Substitutions in a minibinder against methylated-DNA--protein-cysteine methyltransferase

The target is methylated-DNA--protein-cysteine methyltransferase from Pseudomonadota.

Target sequence: MNAGYLLSSTLGDIVLRAEDDALTGVFFTGQKHYPERLLLVNDDTPVPRIIDRAREQLQAFFNGELQVFDLPLRTRGTPFQEQVWQALARIPYGEVLSYGAMARKMGLSPGHSRAVGTANGRNPISIIVPCHRVVGASGDLTGYAGGVDRKRALLALECAQGFKLG

Starting binder sequence: MSESYERLFARLSPENQAKLRALPPQEQEWFVEDFMAPLEDGDMDIDDINEFLRAHRQFMRRRRRQ

The predicted pose of the binder on its target:
Amino acid sequence: MNAGYLLSSTLGDIVLRAEDDALTGVFFTGQKHYPERLLLVNDDTPVPRIIDRAREQLQAFFNGELQVFDLPLRTRGTPFQEQVWQALARIPYGEVLSYGAMARKMGLSPGHSRAVGTANGRNPISIIVPCHRVVGASGDLTGYAGGVDRKRALLALECAQGFKLG
Amino acid sequence: MSESYERLFARLSPENQAKLRALPPQEQEWFVEDFMAPLEDGDMDIDDINEFLRAHRQFMRRRRRQ
């Protein structure tokens, strides 16, 4: 069982998870791949400093006041998942890549795009590890654990170009 | 390994079955994590997995082998 800390946002409720002074999770409530053992703490539970920092930076991001996060992160995936998430972290604010372009930057063939997309959708640290910045080759907004509407809203907040409005 | 793993393994091409069996046990477990859940969710099909294994032979580098 892991402690979850609530953050309300314009895109719905977010639950934060941390371990040893590092952020380990950012999840929208009800998203695909939500951790089963993540439970909200009550209001009287002391809040770790990393959670306060993450809340402050996420609030600034949603207000359009922050473009680059400065938080210690910890993920525990397979070597392939970790490589994908590290590649995501290098996509600049307001930019997008296709799944194929991302596979290519990782030294993979275009045939790996589906696997890259799958690992992208299992990103445990939404927004901060910017999986919303990867789109289909024609700009289509393919799957996002938090839903396509949230992906579109995040890209619009960043004034990103090259994705479909629909 | 689960019964689901054995059924999915049997659907891989013979070449890819040999590649997977040649991996260290930990890397076989990483395969399960990377592909079994997505396959069960419908996010990938068996052809996607076969293509990945065919193309990805050197990418993992067997991180401990230097």

All structures and effects described here come from computational prediction of the binding interface, not from measurement.

Design 1. The starting binder, the first parent sequence, receives A to P at position 37, M to L at position 44 and Q to E at position 58. A37, in helix 3, grazes target R122, loop residue M44 rests against target R114, A115 and T118, and Q58, in helix 4, has no lasting contact. The predicted result is a better binder, which becomes the parent sequence. L44 keeps R114 and T118 but loses A115, while the other two positions behave as before. No substitution can be credited individually.

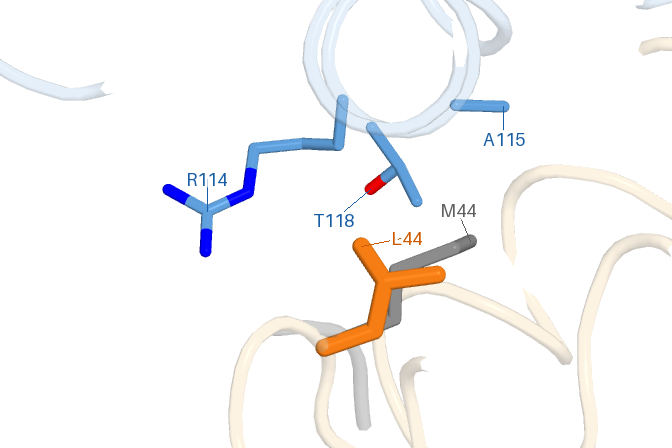
M to L at position 44 near target R114, A115 and T118, with the old side chain gray, the new one orange and target residues blue, as in all close-ups. Only one of the repeated predictions is pictured each time, with dashes for its possible hydrogen bonds; a bond that most other predictions lack is treated as absent in the text.

Design 2. The substitution is R to Y at position 63, in helix 4, where the parent's arginine holds no consistent contact. The variant is predicted to bind more avidly than the parent sequence and replaces it. Y63 lies against target P79, and binder F59 gains contact with target P79, F80 and Q83, although binder D43 loses a salt bridge to target R122. An aromatic face suits a proline ring, which may explain the gain.

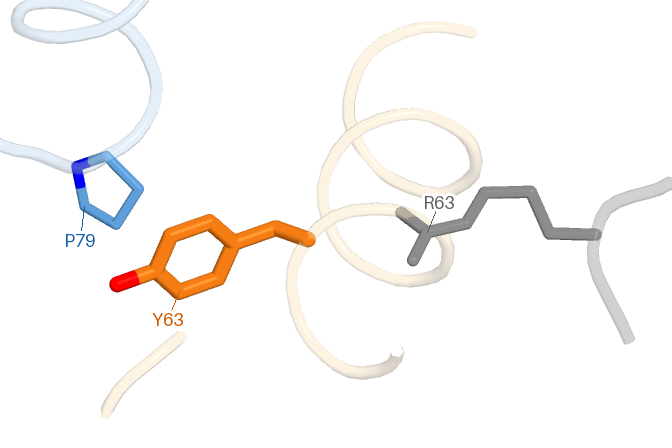
R to Y at position 63 beside target P79, with the old binder laid onto the new pose.

Design 3. The substitution is F to I at position 59, where the ring meets target P79, F80 and Q83. Introducing it leaves predicted affinity essentially unchanged, and the parent sequence stays. I59 contacts target F80 and L108 and forms a backbone hydrogen bond with Q83. A branched hydrophobic side chain can apparently stand in for the ring.

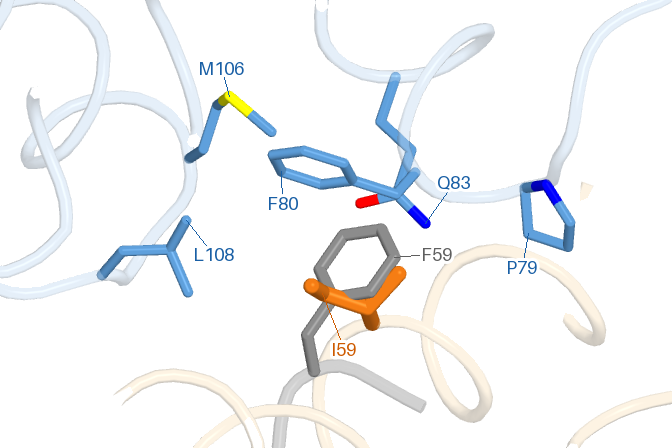
F to I at position 59, with target P79, F80, Q83, M106 and L108.

Design 4. Helix 4 receives D to Y at position 48, A to N at position 55 and F to T at position 59. D48 forms a salt bridge with target R114, A55 touches target H112, and F59 meets target P79, F80 and Q83. The combination greatly weakens predicted binding and is discarded. No reliable arrangement of the complex emerges. Losing the charge pair, crowding position 55 or shrinking position 59 could each be responsible.

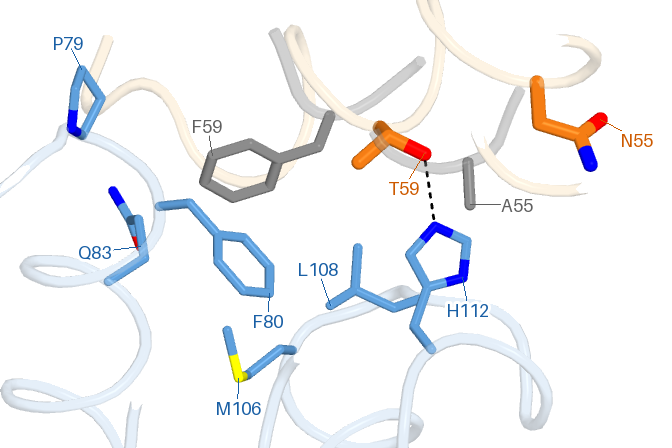
F to T at position 59 and A to N at position 55, with target P79, F80, Q83, M106, L108 and H112.

Design 5. The substitution is H to M at position 56, in helix 4, where histidine leans against target F80. According to the structural model, it sharply decreases binding, and the parent sequence is kept. The binder can no longer be placed with confidence. A flexible methionine may be a poor replacement for a flat ring beside F80.

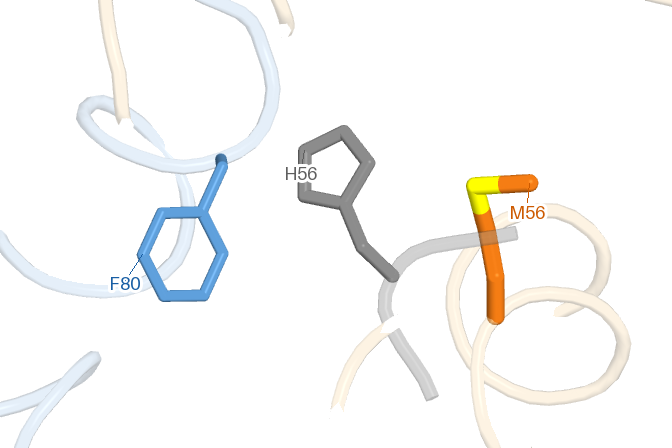
H to M at position 56 beside target F80.

Design 6. The substitution is R to G at position 62, in helix 4, where arginine donates a hydrogen bond to the backbone of target G107. As a result, predicted affinity decreases, and the design is set aside. G62 offers no lasting contact, and binder F59 loses target P79 and Q83. The lost hydrogen bond is a plausible cause, and glycine may also loosen the helix.

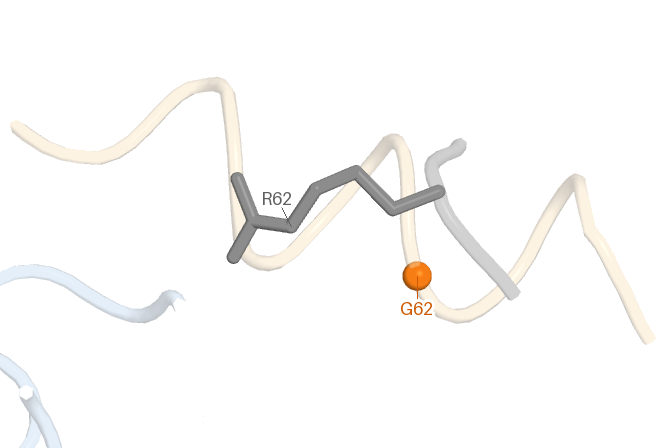
R to G at position 62, with the old binder laid onto the new pose and no target residue close enough to draw.

Design 7. The substitution is D to N at position 34, in helix 3, where aspartate hydrogen-bonds to target T78 and touches F80. The prediction is a far worse binder, so the parent sequence stands. No dependable binding mode is found. Because asparagine has nearly the same shape, the site probably needs the charge or the stronger hydrogen-bond acceptance of a carboxylate.

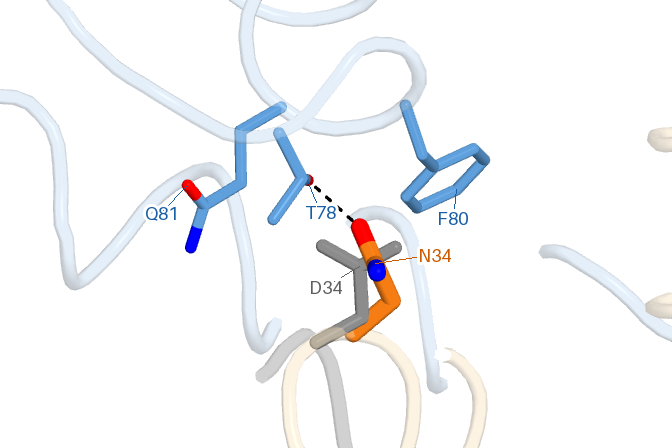
D to N at position 34, with target T78, F80 and Q81.

Design 8. The substitution is R to E at position 54, a helix 4 site that does not engage the target. The variant is expected to bind more avidly than the parent sequence and takes its place. E54 makes no lasting contact either, but binder H56 gains a hydrogen bond to target H112, while binder F59 loses target P79. The effect seems indirect, perhaps reflecting a better charge match to a target surface bearing R114 and R122.

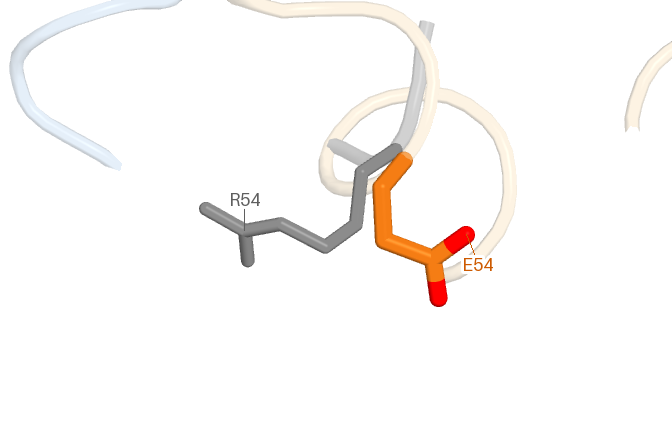
R to E at position 54, with no target residue close enough to draw.

Design 9. The substitution is Y to R at position 63, exchanging the ring on target P79 for the original residue. Introducing it greatly decreases predicted affinity, and tyrosine is retained. R63 only brushes P79, the binder shifts, and contacts from binder L44 to target R114 and from binder F52 and H56 to target H112 are lost. Together with design 2, this suggests that the ring helps seat the whole binder.

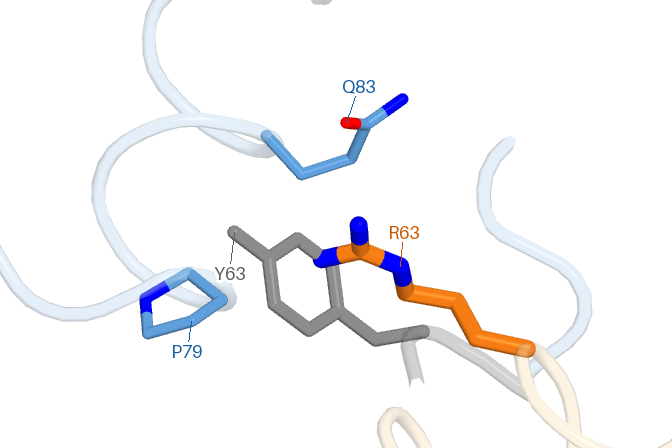
Y to R at position 63, with target P79 and Q83.

Design 10. The substitution is D to H at position 43, where the loop aspartate forms a salt bridge with target K32. It has no appreciable effect on predicted binding and is not adopted. H43 finds no regular partner and the binder moves, so that binder E33 replaces D41 in pairing with target R122 and also hydrogen-bonds to target Q81. These new interactions may offset the losses.

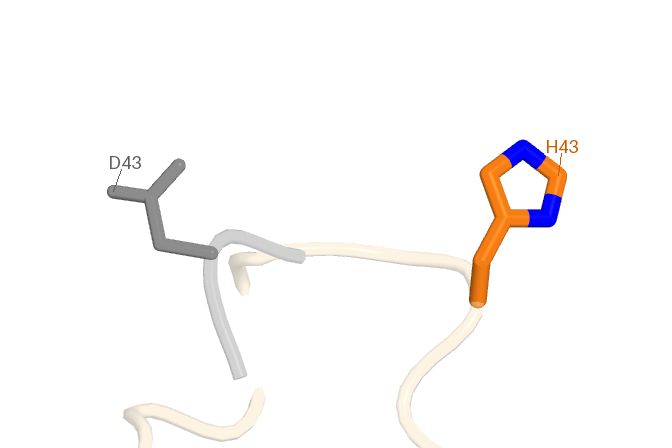
D to H at position 43, with the old binder laid onto the new pose and no target residue close enough to draw.

Design 11. The substitution is F to Y at position 59, whose ring now lies among target F80, Q83, M106 and L108. According to the structural model, binding is largely unaffected, and phenylalanine stays. Y59 preserves those contacts and adds a hydrogen bond to Q83. That bond may only repay the cost of taking the hydroxyl out of water.

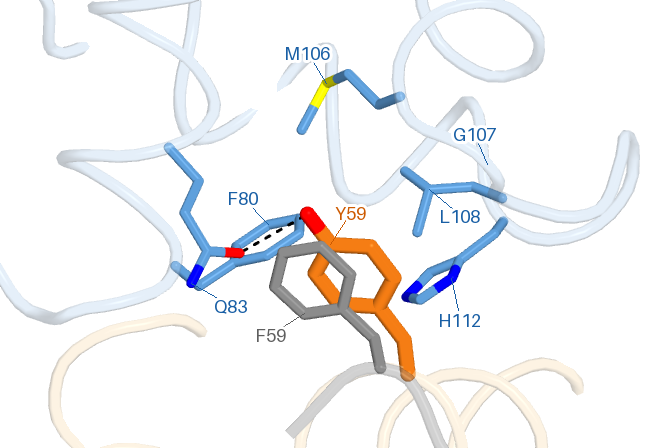
F to Y at position 59, with target F80, Q83, M106, G107, L108 and H112.

Design 12. The substitution is A to R at position 55, where alanine lightly touches target S109 and H112. As a result, computed affinity decreases, and the parent sequence is kept. The binder adopts a different orientation, in which R55 has no stable partner. A long, charged side chain probably cannot fit where helix 4 approaches the target so closely.

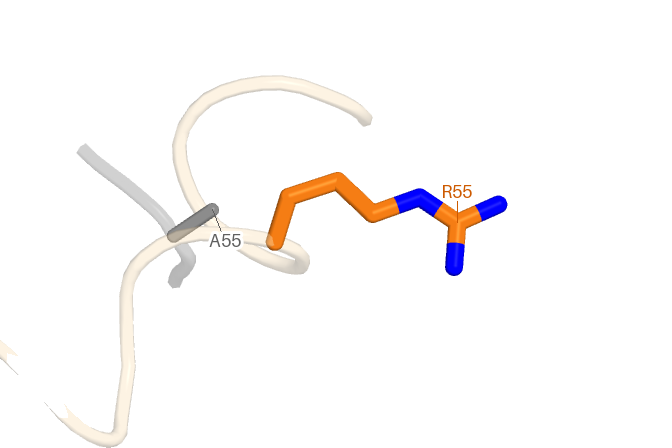
A to R at position 55, with the old binder laid onto the new pose and no target residue close enough to draw.

Design 13. The substitution is D to H at position 41, in helix 3, where aspartate pairs with target R122. The model gives a worse binder, which is dropped. H41 makes no lasting contact, and the binder shifts, losing contacts with target T118 and K32. Binder E33 takes up R122 as in design 10, but here it seems not to compensate for the missing aspartate.

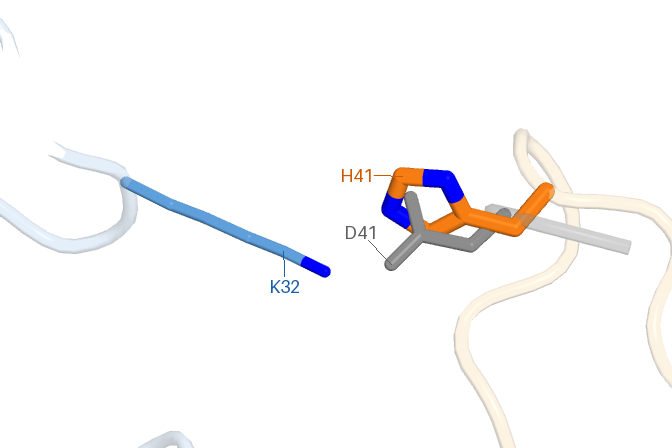
D to H at position 41 near target K32, with the old binder laid onto the new pose.

Design 14. The substitution is W to S at position 30, in helix 3, where tryptophan covers target T78 and P79. The variant is predicted to bind less avidly than the parent sequence and is not kept. S30 reaches only T78, so the smaller side chain presumably buries too little surface.

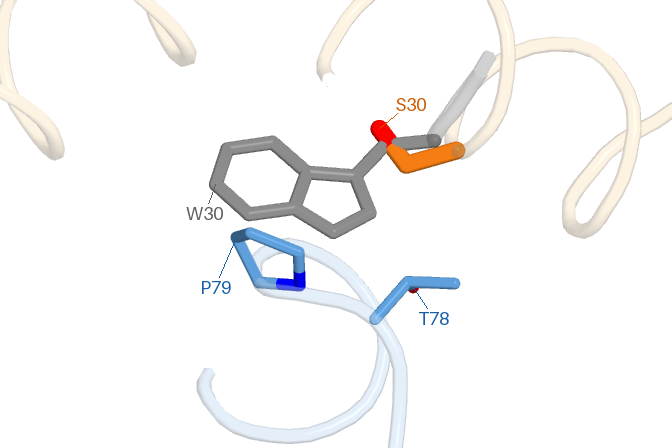
W to S at position 30, with target T78 and P79.

Design 15. The substitution is W to Y at position 30, again replacing the tryptophan on target T78 and P79. Introducing it decreases predicted affinity, so tryptophan remains. Y30 touches both residues, so the local contacts do not explain the decline. Taken with the serine variant, the result suggests that the broad indole surface matters.

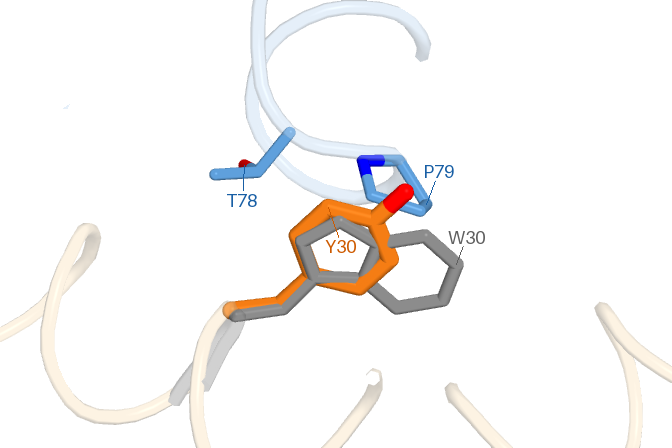
W to Y at position 30, with target T78 and P79.

Design 16. The substitution is Y to F at position 63, removing the hydroxyl from the ring that meets target P79. It has essentially no effect on modelled binding, and the parent sequence stays. F63 keeps P79 and also reaches target Q83. The ring therefore appears to be the useful part of the tyrosine.

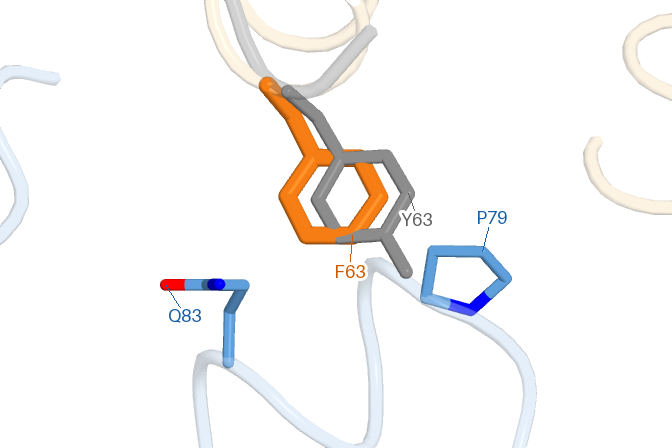
Y to F at position 63, with target P79 and Q83.

Design 17. The substitutions are P to M at position 38, F to S at position 59 and Y to H at position 63. P38, in helix 3, sits against target T118 and R122, F59 against target F80, Q83, M106 and L108, and Y63 against target P79. According to the structural model, the combination severely decreases binding, and it is discarded. The placement of the binder becomes uncertain. As in design 4, position 59 turns small and polar, but neither design isolates that change.

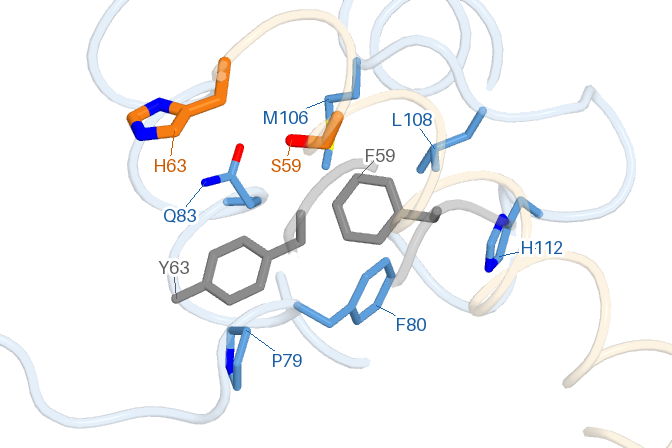
F to S at position 59 and Y to H at position 63, with target P79, F80, Q83, M106, L108 and H112 and the variant laid onto the earlier design's pose.

Design 18. The substitution is R to L at position 62, replacing the hydrogen-bond donor to the backbone of target G107. As a result, expected affinity decreases, and arginine is retained. L62 touches G107 without bonding to it, and binder H56 loses target F80 and H112. Leucine favors helices, unlike glycine, so the missing polar interaction is the likelier explanation for both variants.

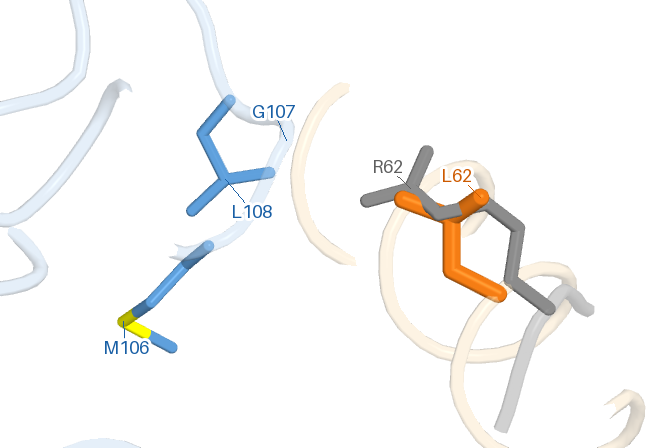
R to L at position 62, with target M106, G107 and L108.

Design 19. The substitution is H to Y at position 56, where histidine touches target F80 and hydrogen-bonds to target H112. The prediction is a better binder, and it becomes the parent sequence. Y56 gives up H112 but stays against F80, which binder F52 now also contacts, while binder F59 trades target L108 for P79. Given the methionine result, a ring seems to matter here, and the larger one may complete an aromatic cluster around F80.

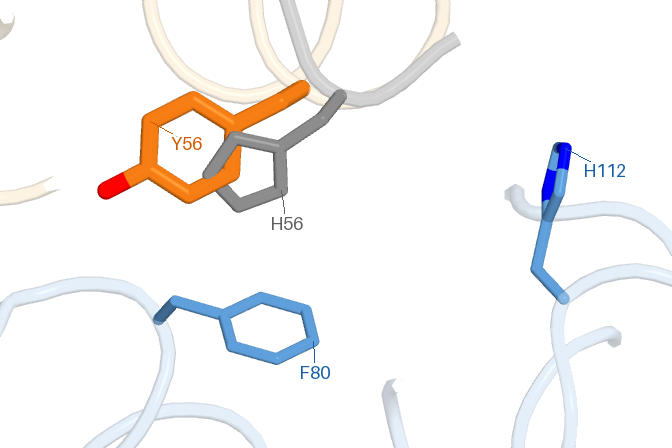
H to Y at position 56, with target F80 and H112.

Design 19 is the best overall, with a confidently modelled interface and far stronger predicted binding than the starting binder. It carries the substitutions P37, L44, E54, Y56, E58 and Y63.

Final binder sequence: MSESYERLFARLSPENQAKLRALPPQEQEWFVEDFMPPLEDGDLDIDDINEFLEAYREFMRRYRRQ

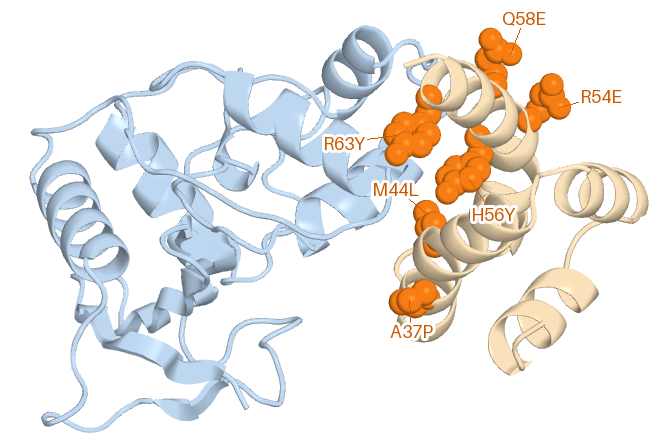
The whole final complex, with the target pale blue, the binder pale orange and side chains that differ from the start as orange spheres.

Against this target, the predictions favor a binder that surrounds target P79 and F80 with large, mostly aromatic side chains. On the binder, this means tryptophan at position 30, tyrosine at 56, tyrosine or phenylalanine at 63, and phenylalanine, tyrosine or isoleucine at 59. Binder F35, F52 and M60 also line this patch, and P38 and L44 cover target T118, although their individual contributions are not established.

The favored polar residues are binder D34 for target T78, D41 for target R122, and R62 for the target backbone, at M106 in the final model and G107 earlier. Binder D48 pairs with target R114 but is never varied alone, while D43 appears replaceable. Away from direct contact, glutamate is preferred to arginine at position 54.

The predictions argue against neutralizing D34 or D41, shrinking W30, removing the donor at 62, placing methionine at 56, or placing arginine at 55 or 63. Small polar residues at 59 are also suspect, though the evidence comes only from combined substitutions.